Biochemist: How does the starting nanobody sit on its target, the thiamine biosynthesis protein ThiS from Eubacteriaceae?

Target: MIVFNNKAFDFVENTTIAQFIELMKDQLIIENTALLITVNNQLISPSAIYTKIIYDGDIIKTRYLPMGG

Nanobody: EVQLAESGGGLVEPGGSLRLSCAASGRTSSIRILGWGRQAPGKQRELVATISSGGRTVYVDSVKGRFTISRDNAKNTVYLQMNSLKPEDTAVYYCNALPLDDDGRSQNSWGQGTQVTVSS

This is the structural model for those sequences.
């Protein structure tokens, strides 16, 4: 089980952060736009999402990137 | 469960092209995201490209402008067109299917892989 934006979701094994985010966009849970992503309160670089795997117990949060300032 | 069968790998010179194919079978109706990953020797597997059920595509930066993912829903098949190949693209390429069933379970599926070798 993981927590995404304060909601619990079924665990998704062997899944990169990028795949999980695309699934959430496909399900219309989040908008298709630029995001900041944290896993366990650590900011994840945009390039790392293609290799980093989601693990059981992870806490994932996203924030939409604001326009300017 | 979903079964995935890749084909189209091979040996190619730098600058060349290959087209990978992956046929999905089994419980394909719940597939939401199709994609490709690759693993070079001594490296972690890297997601290369995805395509959503609605056709939205995402690519890792190192392949943007050179690789194109597409899908044929009638054939339950996903393709990866690889152009301008470089030695650093040498890897085993894995097809991927990410489903979401009516019970909210998602069992990520990866194929057995097809070798792509770009030799100078």
């Amino acid at each position: 089980m993981i927590v995404f934006n304060n909601k619990a979701f079924d665990f998704v094994e062997n899944t990169t952060i990028a795949q999980f985010i695309e699934l959430m966009k496909d399900q219309l849970i989040i908008e298709n736009t630029a995001l900041l992503i944290t896993v366990n309160n650590q900011l994840i670089s945009p390039s790392a999402i293609y290799t980093k795997i989601i693990y059981d117990g992870d806490i994932i949060k996203t924030r939409y990137l604001p326009m300017g300032g | 469960e979903v079964q995935l069968a890749e084909s189209g790998g091979g040996l190619v010179e730098p600058g060349g092209s290959l087209r990978l194919s992956c046929a999905a079978s089994g419980r394909t109706s719940s597939i939401r995201i199709l994609g490709w990953g690759r693993q070079a020797p001594g490296k972690q597997r890297e997601l290369v490209a995805t395509i959503s059920s609605g056709g939205r595509t995402v690519y890792v930066d190192s392949v943007k402008g050179r690789f194109t993912i597409s899908r044929d829903n009638a054939k339950n098949t996903v393709y990866l067109q690889m152009n301008s190949l470089k030695p650093e693209d040498t890897a085993v390429y894995y097809c991927n299917a990410l489903p979401l069933d009516d019970d909210g379970r998602s069992q990520n599926s990866w194929g057995q892989g097809t070798q792509v070798t770009v030799s100078s």

Structural biologist: Numbering each chain sequentially, its CDR loops cover the target helix bearing Gln19, Glu22, Leu23 and Asp26, while its framework meets target Tyr50. Every structure and effect here comes from computational prediction, not measurement. Each step mutates the incumbent, the best nanobody so far.

Biochemist: What about Thr28 to Ile, Ile33 to Tyr and Ser106 to Ile?

Structural biologist: Ile33 rests on target Glu22, Leu23 and Asp26, Ser106 grazes the target, and Thr28 makes no lasting contact. Predicted affinity decreases sharply. No reliable pose emerges to explain why.

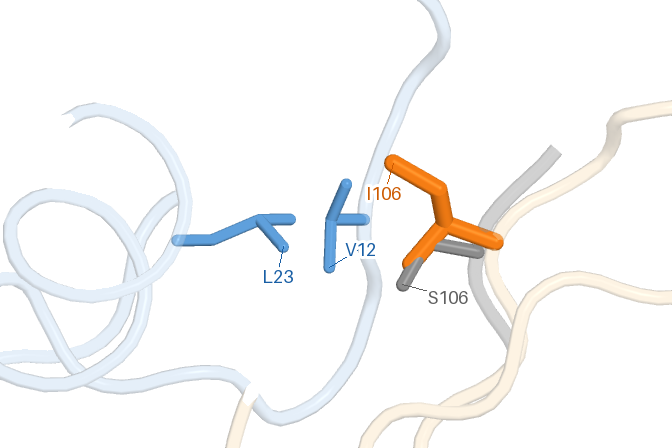
Ser106 to Ile is overlaid on the earlier pose, old side chain gray and new orange, with target Val12 and Leu23 blue. Each close-up shows one of several predicted models, with close polar atoms joined by dashes; the discussion ignores those that don't recur across predictions.

Biochemist: Arg56 to Tyr and Tyr59 to Ser?

Structural biologist: Arg56 salt-bridges target Glu22, and Tyr59 brushes target Tyr50. The pair is expected to hurt badly. Placement becomes uncertain, perhaps because the charge pairing is lost.

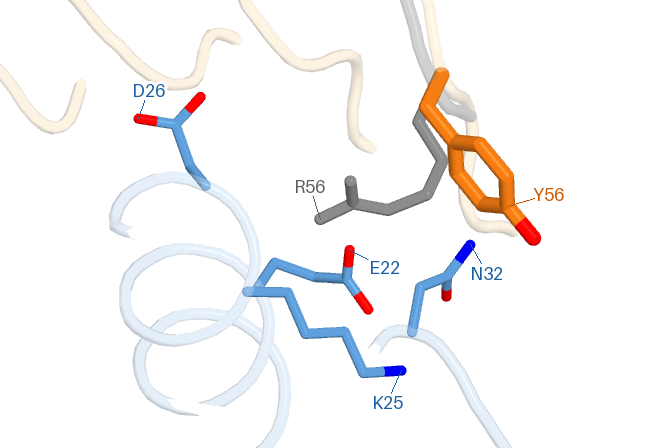
Arg56 to Tyr is overlaid near target Glu22 and Lys25.

Biochemist: Ile33 to Val, Ser52 to Asn and Asn96 to Leu?

Structural biologist: On the target helix, Ile33 packs, Ser52 skims Asp26 and Asn96 hydrogen-bonds Gln19. This is predicted to be very harmful, with no dependable pose. Leucine's inability to keep that bond may contribute.

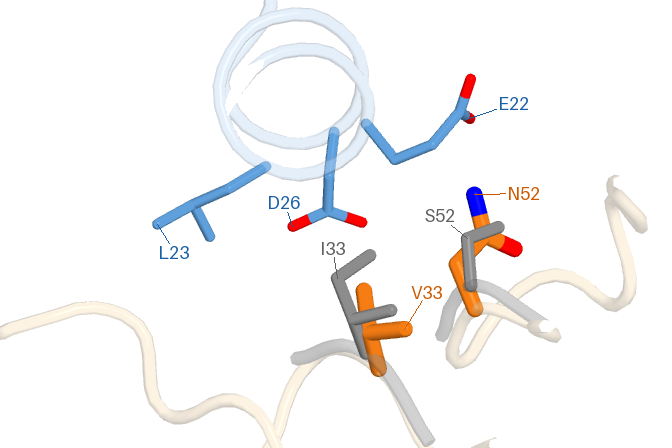
Ile33 to Val and Ser52 to Asn are overlaid near target Glu22 and Asp26.

Biochemist: Asn96 to Gln with Leu100 to Ile?

Structural biologist: The originals touch target Gln19 and Gln27, respectively. The modelled interface deteriorates severely, losing its defined pose. Both swaps conserve chemistry, so length or branching may matter.

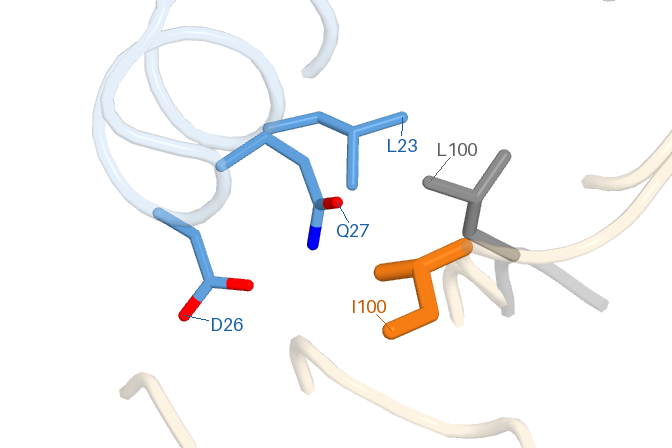
Leu100 to Ile is overlaid near target Gln27.

Biochemist: Arg32 to Tyr, Ile33 to Lys and Ser106 to Leu?

Structural biologist: Arg32 salt-bridges target Asp26, Ile33 packs alongside, and Ser106 hardly engages. These are predicted to impair binding greatly. The arrangement is unresolved, but putting charge against target Leu23 could be costly.

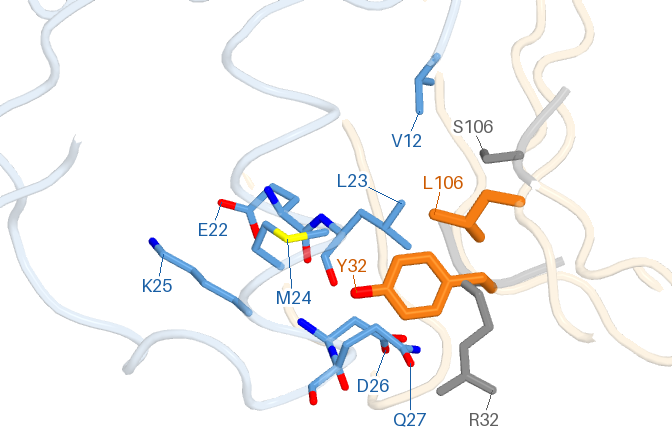
Arg32 to Tyr and Ser106 to Leu are overlaid near target Leu23 and Asp26.

Biochemist: Val58 to Ser and Leu98 to Met?

Structural biologist: Val58 lies against target Glu22 and Tyr50, Leu98 against target Gln19 and Leu23. Predicted affinity decreases. Ser58 and Asn108 gain hydrogen bonds to target Tyr50 and Gln19, but Met98 leaves Leu23, suggesting the bonds cannot repay lost packing.

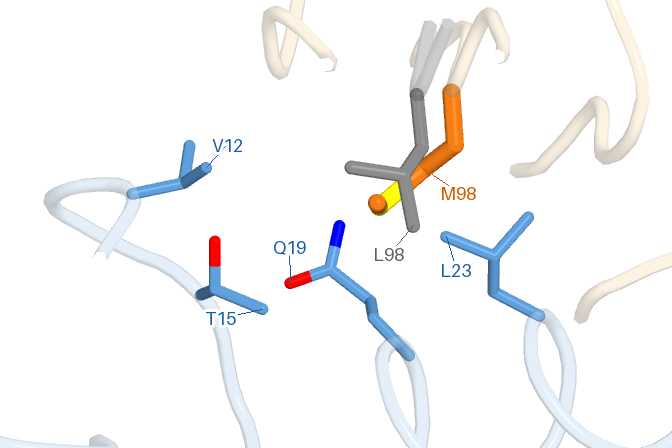
Leu98 to Met appears beside target Gln19 and Leu23.

Biochemist: What if Arg32 to Tyr accompanies Ile33 to Tyr?

Structural biologist: Both originals contact target Leu23 and Asp26. The combination is expected to hurt greatly, and no convincing pose remains. Two rings may crowd the helix.

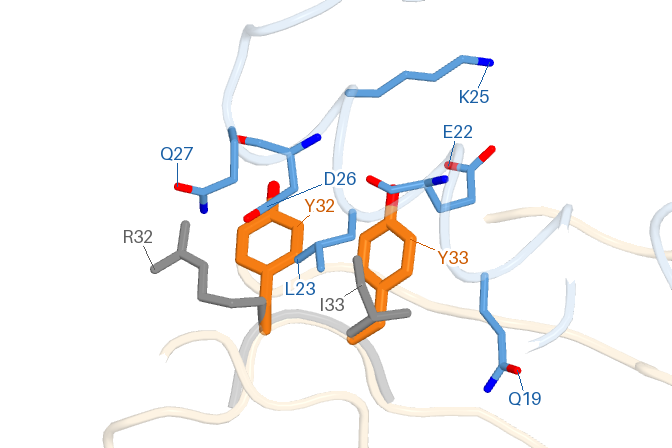
Arg32 to Tyr and Ile33 to Tyr are overlaid near target Leu23 and Asp26.

Biochemist: Val58 to Ser, Leu98 to Arg and Ser106 to Asp?

Structural biologist: Val58 meets target Tyr50, while Leu98 covers target Leu23, which Ser106 grazes. Predicted affinity decreases steeply, leaving placement unclear. That greasy patch may tolerate charges poorly.

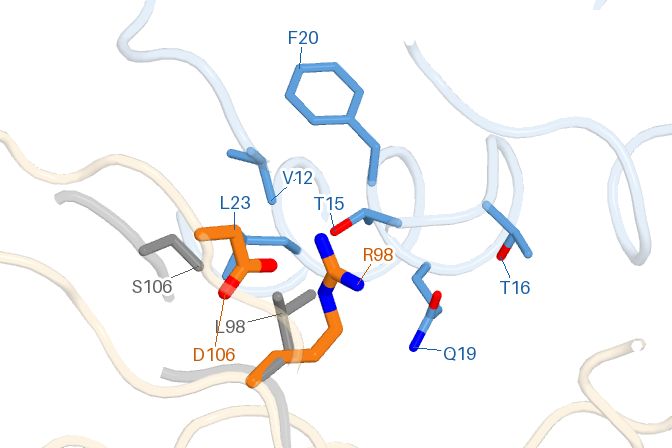
Leu98 to Arg and Ser106 to Asp are overlaid near target Phe20 and Leu23.

Biochemist: Tyr59 to His, Leu98 to Asn and Leu100 to Ala?

Structural biologist: Tyr59 skims target Tyr50, and both leucines lean on the helix. The step is predicted to be highly harmful. Without a trustworthy pose, lost hydrophobic contact is only a guess.

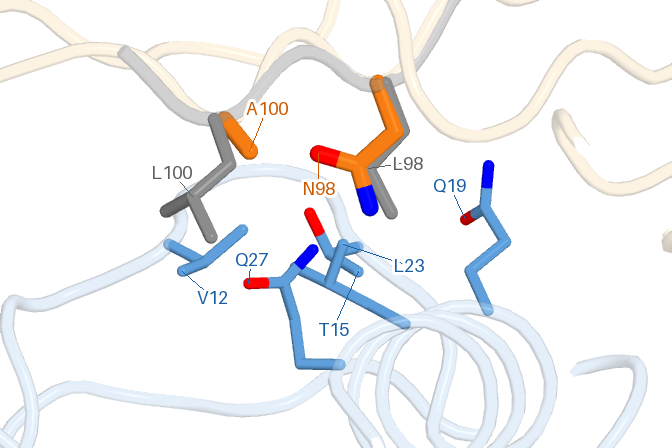
Leu98 to Asn and Leu100 to Ala are overlaid near target Leu23 and Gln27.

Biochemist: Val58 to Ile, Gly104 to Asp and Ser106 to Gln?

Structural biologist: Val58 contacts target Glu22 and Tyr50; Gly104 and Ser106 brush target Asp10 and Phe11. The modelled interface deteriorates drastically, with no settled pose. Asp104 might repel Asp10.

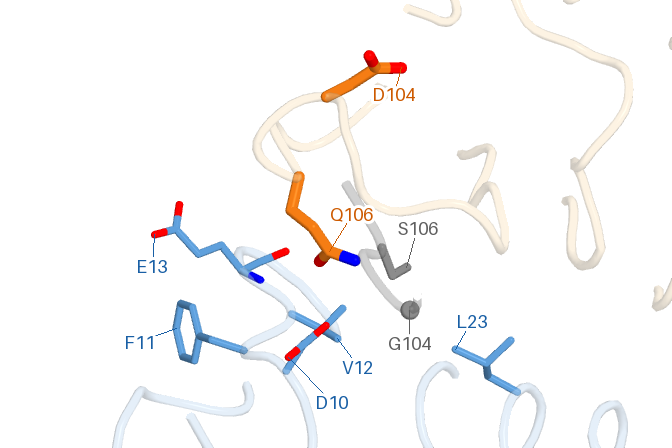
Gly104 to Asp and Ser106 to Gln are overlaid near target Asp10 and Phe11.

Biochemist: Ile33 to Leu, Val58 to Ile and Gln107 to Arg?

Structural biologist: Ile33 and Val58 both touch target Glu22, while Gln107 has no steady partner. This is expected to help and becomes the incumbent. Leu33 trades target Asp26 for Gln19, Ile58 keeps target Glu22, and Arg107 reaches target Val12. Packing probably fits better, though no mutation earns individual credit.

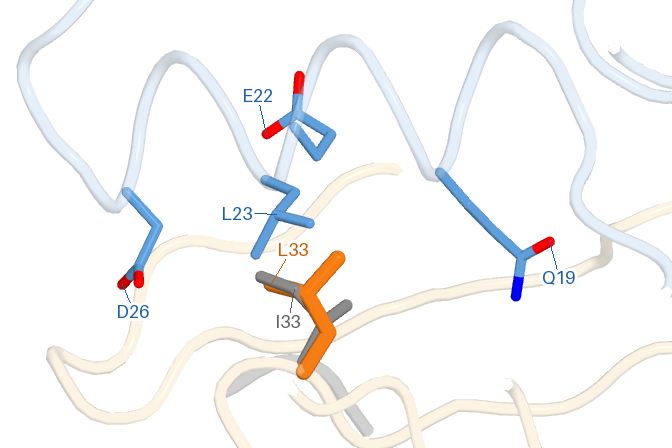
Ile33 to Leu appears beside target Gln19, Glu22 and Leu23.

Biochemist: Gly54 to Ser and Ser106 to Ile?

Structural biologist: Gly54 lacks stable contact; Ser106 now touches target Phe11 and shares a backbone bond with target Asp10. The pair is predicted to be harmless but no advance, so the incumbent stays. Ile106 shifts that bond to Phe11 and meets target Val12, Phe20 and Leu23. The contacts don't explain the absent gain.

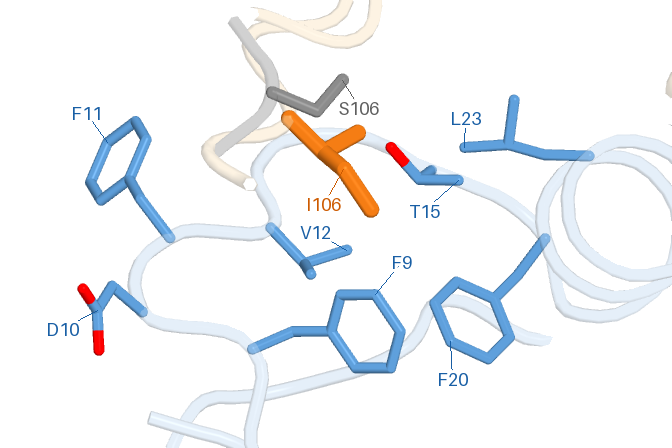
Ser106 to Ile appears beside target Val12, Phe20 and Leu23.

Biochemist: Asn96 to His, Arg107 to Tyr and Asn108 to Tyr?

Structural biologist: Asn96 hydrogen-bonds target Gln19, Arg107 touches target Val12, and Asn108 bonds target Asn14 and Thr15. This is predicted to impair binding severely. No clear pose survives, possibly because rings disrupt those polar contacts.

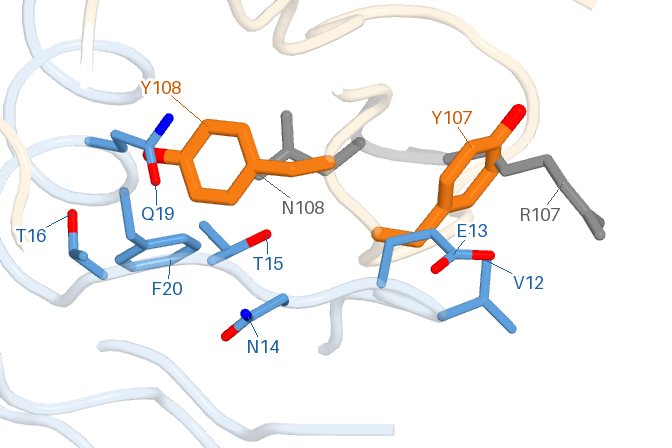
Arg107 to Tyr and Asn108 to Tyr are overlaid near target Val12, Asn14 and Thr15.

Biochemist: Pro99 to Thr and Ser106 to Ile?

Structural biologist: Pro99 has no lasting contact, and Ser106 adjoins target Asp10 and Phe11. Predicted affinity increases, and both carry forward. Ile106 nestles among target Phe9, Val12, Phe20 and Leu23, pairing backbones with Phe11 and Glu13. Thr99 finds no steady partner, but since Ile106 brings no gain alongside Ser54, replacing proline may let the loop settle.

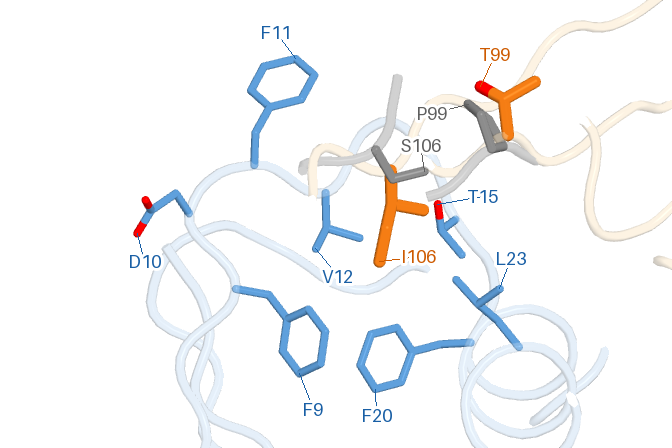
Pro99 to Thr and Ser106 to Ile appear with target Phe9, Val12 and Phe20.

Biochemist: Leu33 to Val, Ser52 to Pro and Ile106 to Leu?

Structural biologist: Leu33 touches target Gln19 and Glu22, Ser52 grazes target Asp26, and Ile106 fills the hydrophobic patch. The trio is expected to hurt badly, leaving the pose undetermined. Proline may distort CDR2, or the reshaped side chains may fit poorly.

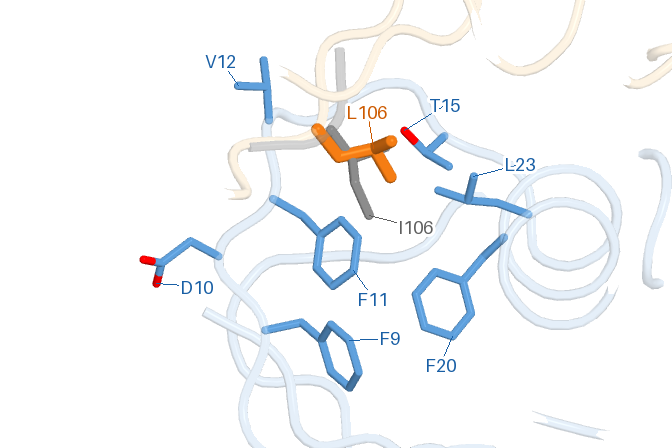
Ile106 to Leu appears beside target Val12, Phe20 and Leu23.

Biochemist: Ser52 to Asp, Leu98 to Glu and Asn108 to Ser?

Structural biologist: Ser52 borders target Asp26, Leu98 covers target Thr15, Gln19 and Leu23, and Asn108 bonds target Asn14 and Gln19. Predicted affinity decreases greatly, with no credible pose. This acidic surface plausibly repels added acids.

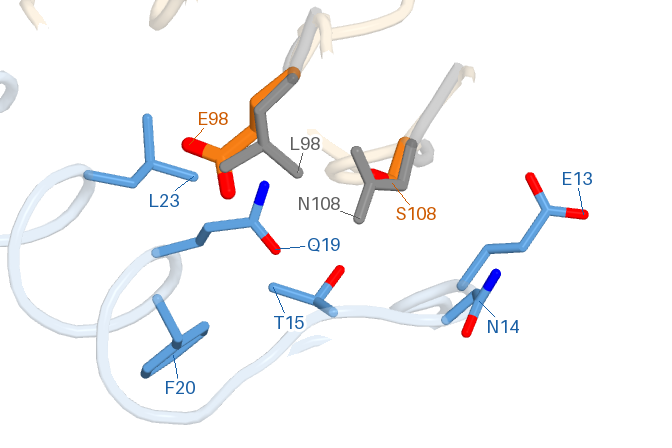
Leu98 to Glu and Asn108 to Ser are overlaid near target Asn14 and Gln19.

Biochemist: Gly54 to Ser, Leu98 to Ser and Asn108 to Thr?

Structural biologist: Gly54 is unengaged, while Leu98 and Asn108 hold those same contacts. The modelled interface improves, giving a new incumbent. Thr108 pairs backbones with target Glu13 and hydrogen-bonds target Thr15, while Arg107 gains a salt bridge to Glu13. Ser98 touches target Leu23, and Ser54 brushes target Asp26. Together they may seat CDR3 closer along the target's strand.

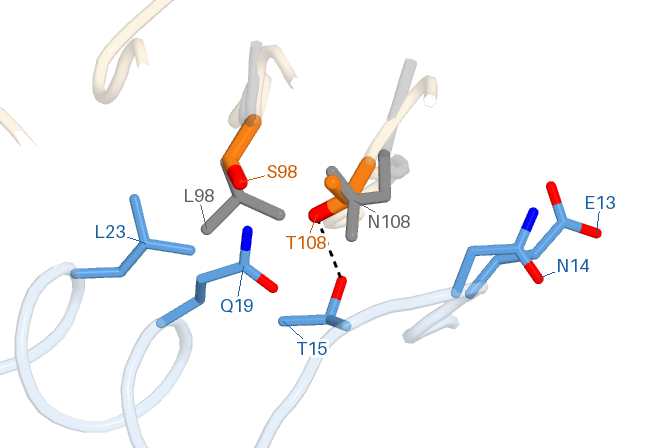
Leu98 to Ser and Asn108 to Thr appear beside target Glu13, Thr15 and Leu23.

Biochemist: Ser98 to Phe and Thr108 to Asn?

Structural biologist: Ser98 meets target Leu23, and Thr108 lines target Glu13 through Thr15. This is predicted to be very harmful. Phe98 adds target Thr15 and Gln19, but Asn108 bonds only target Asn14, and nanobody Arg32, Leu33 and Leu47 lose contacts. The ring may wedge the partners out of alignment.

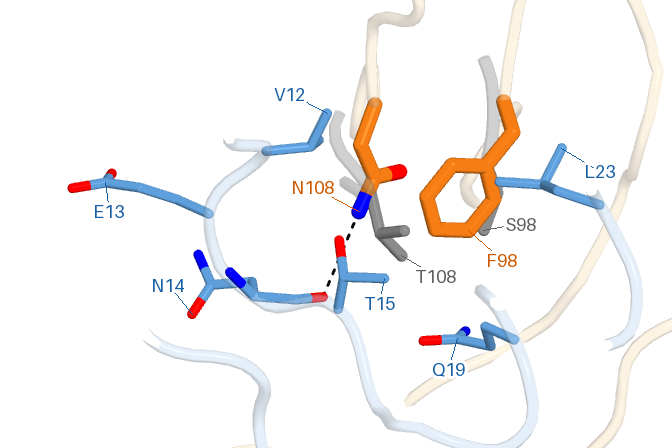
Ser98 to Phe and Thr108 to Asn appear beside target Asn14, Thr15 and Gln19.

Biochemist: Arg32 to Lys, Arg56 to Lys and Gly104 to Pro?

Structural biologist: Arg32 touches target Leu23, Arg56 salt-bridges target Glu22, and Gly104 skims target Phe9 and Phe11. Predicted affinity is essentially unchanged, so the incumbent stays. The lysines preserve those contacts, and Pro104 rests on Phe9 and pairs backbones with target Asp10. Lys56's closeness to target Lys25 may offset any gain.

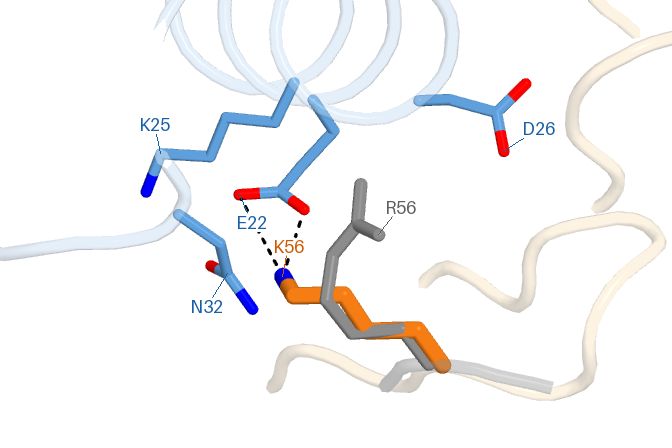
Arg56 to Lys appears beside target Glu22 and Lys25.

Biochemist: Which design is best overall?

Structural biologist: The incumbent, carrying Leu33, Ser54, Ile58, Ser98, Thr99, Ile106, Arg107 and Thr108, is predicted to bind far better than the start, with a confidently modelled interface.

Its sequence: EVQLAESGGGLVEPGGSLRLSCAASGRTSSIRLLGWGRQAPGKQRELVATISSSGRTIYVDSVKGRFTISRDNAKNTVYLQMNSLKPEDTAVYYCNASTLDDDGRIRTSWGQGTQVTVSS

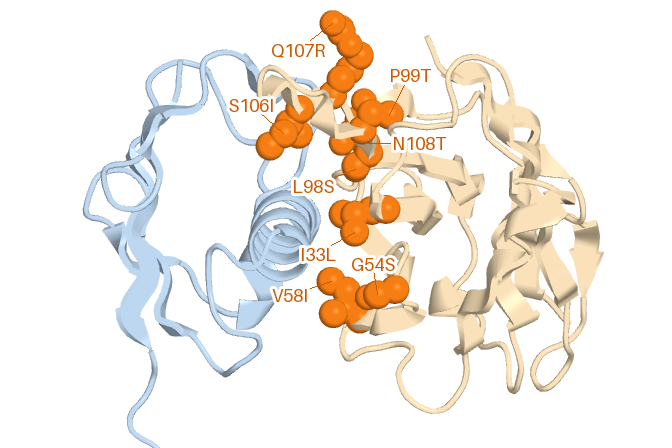
The final complex shows the target pale blue, the nanobody pale orange and its mutated side chains as orange spheres.

Biochemist: What does this target want from a binder?

Structural biologist: The predictions favor a CDR3 that pairs backbones with the target strand at Phe11 and Glu13. There, the binder's Ile106 fills the hydrophobic patch, Arg107 answers target Glu13 and Thr108 bonds target Thr15, alongside small Ser98 and Thr99.

Against the helix, they favor aliphatic binder residues at 33 and 58, a positive charge at 56 for target Glu22, and Asn96 for target Gln19, while framework Leu47 and Val60 hold target Tyr50. They disfavor aromatics at 32 and 33, charges or rings at 98, and acids near the target's own, though these warnings all rest on combined mutations.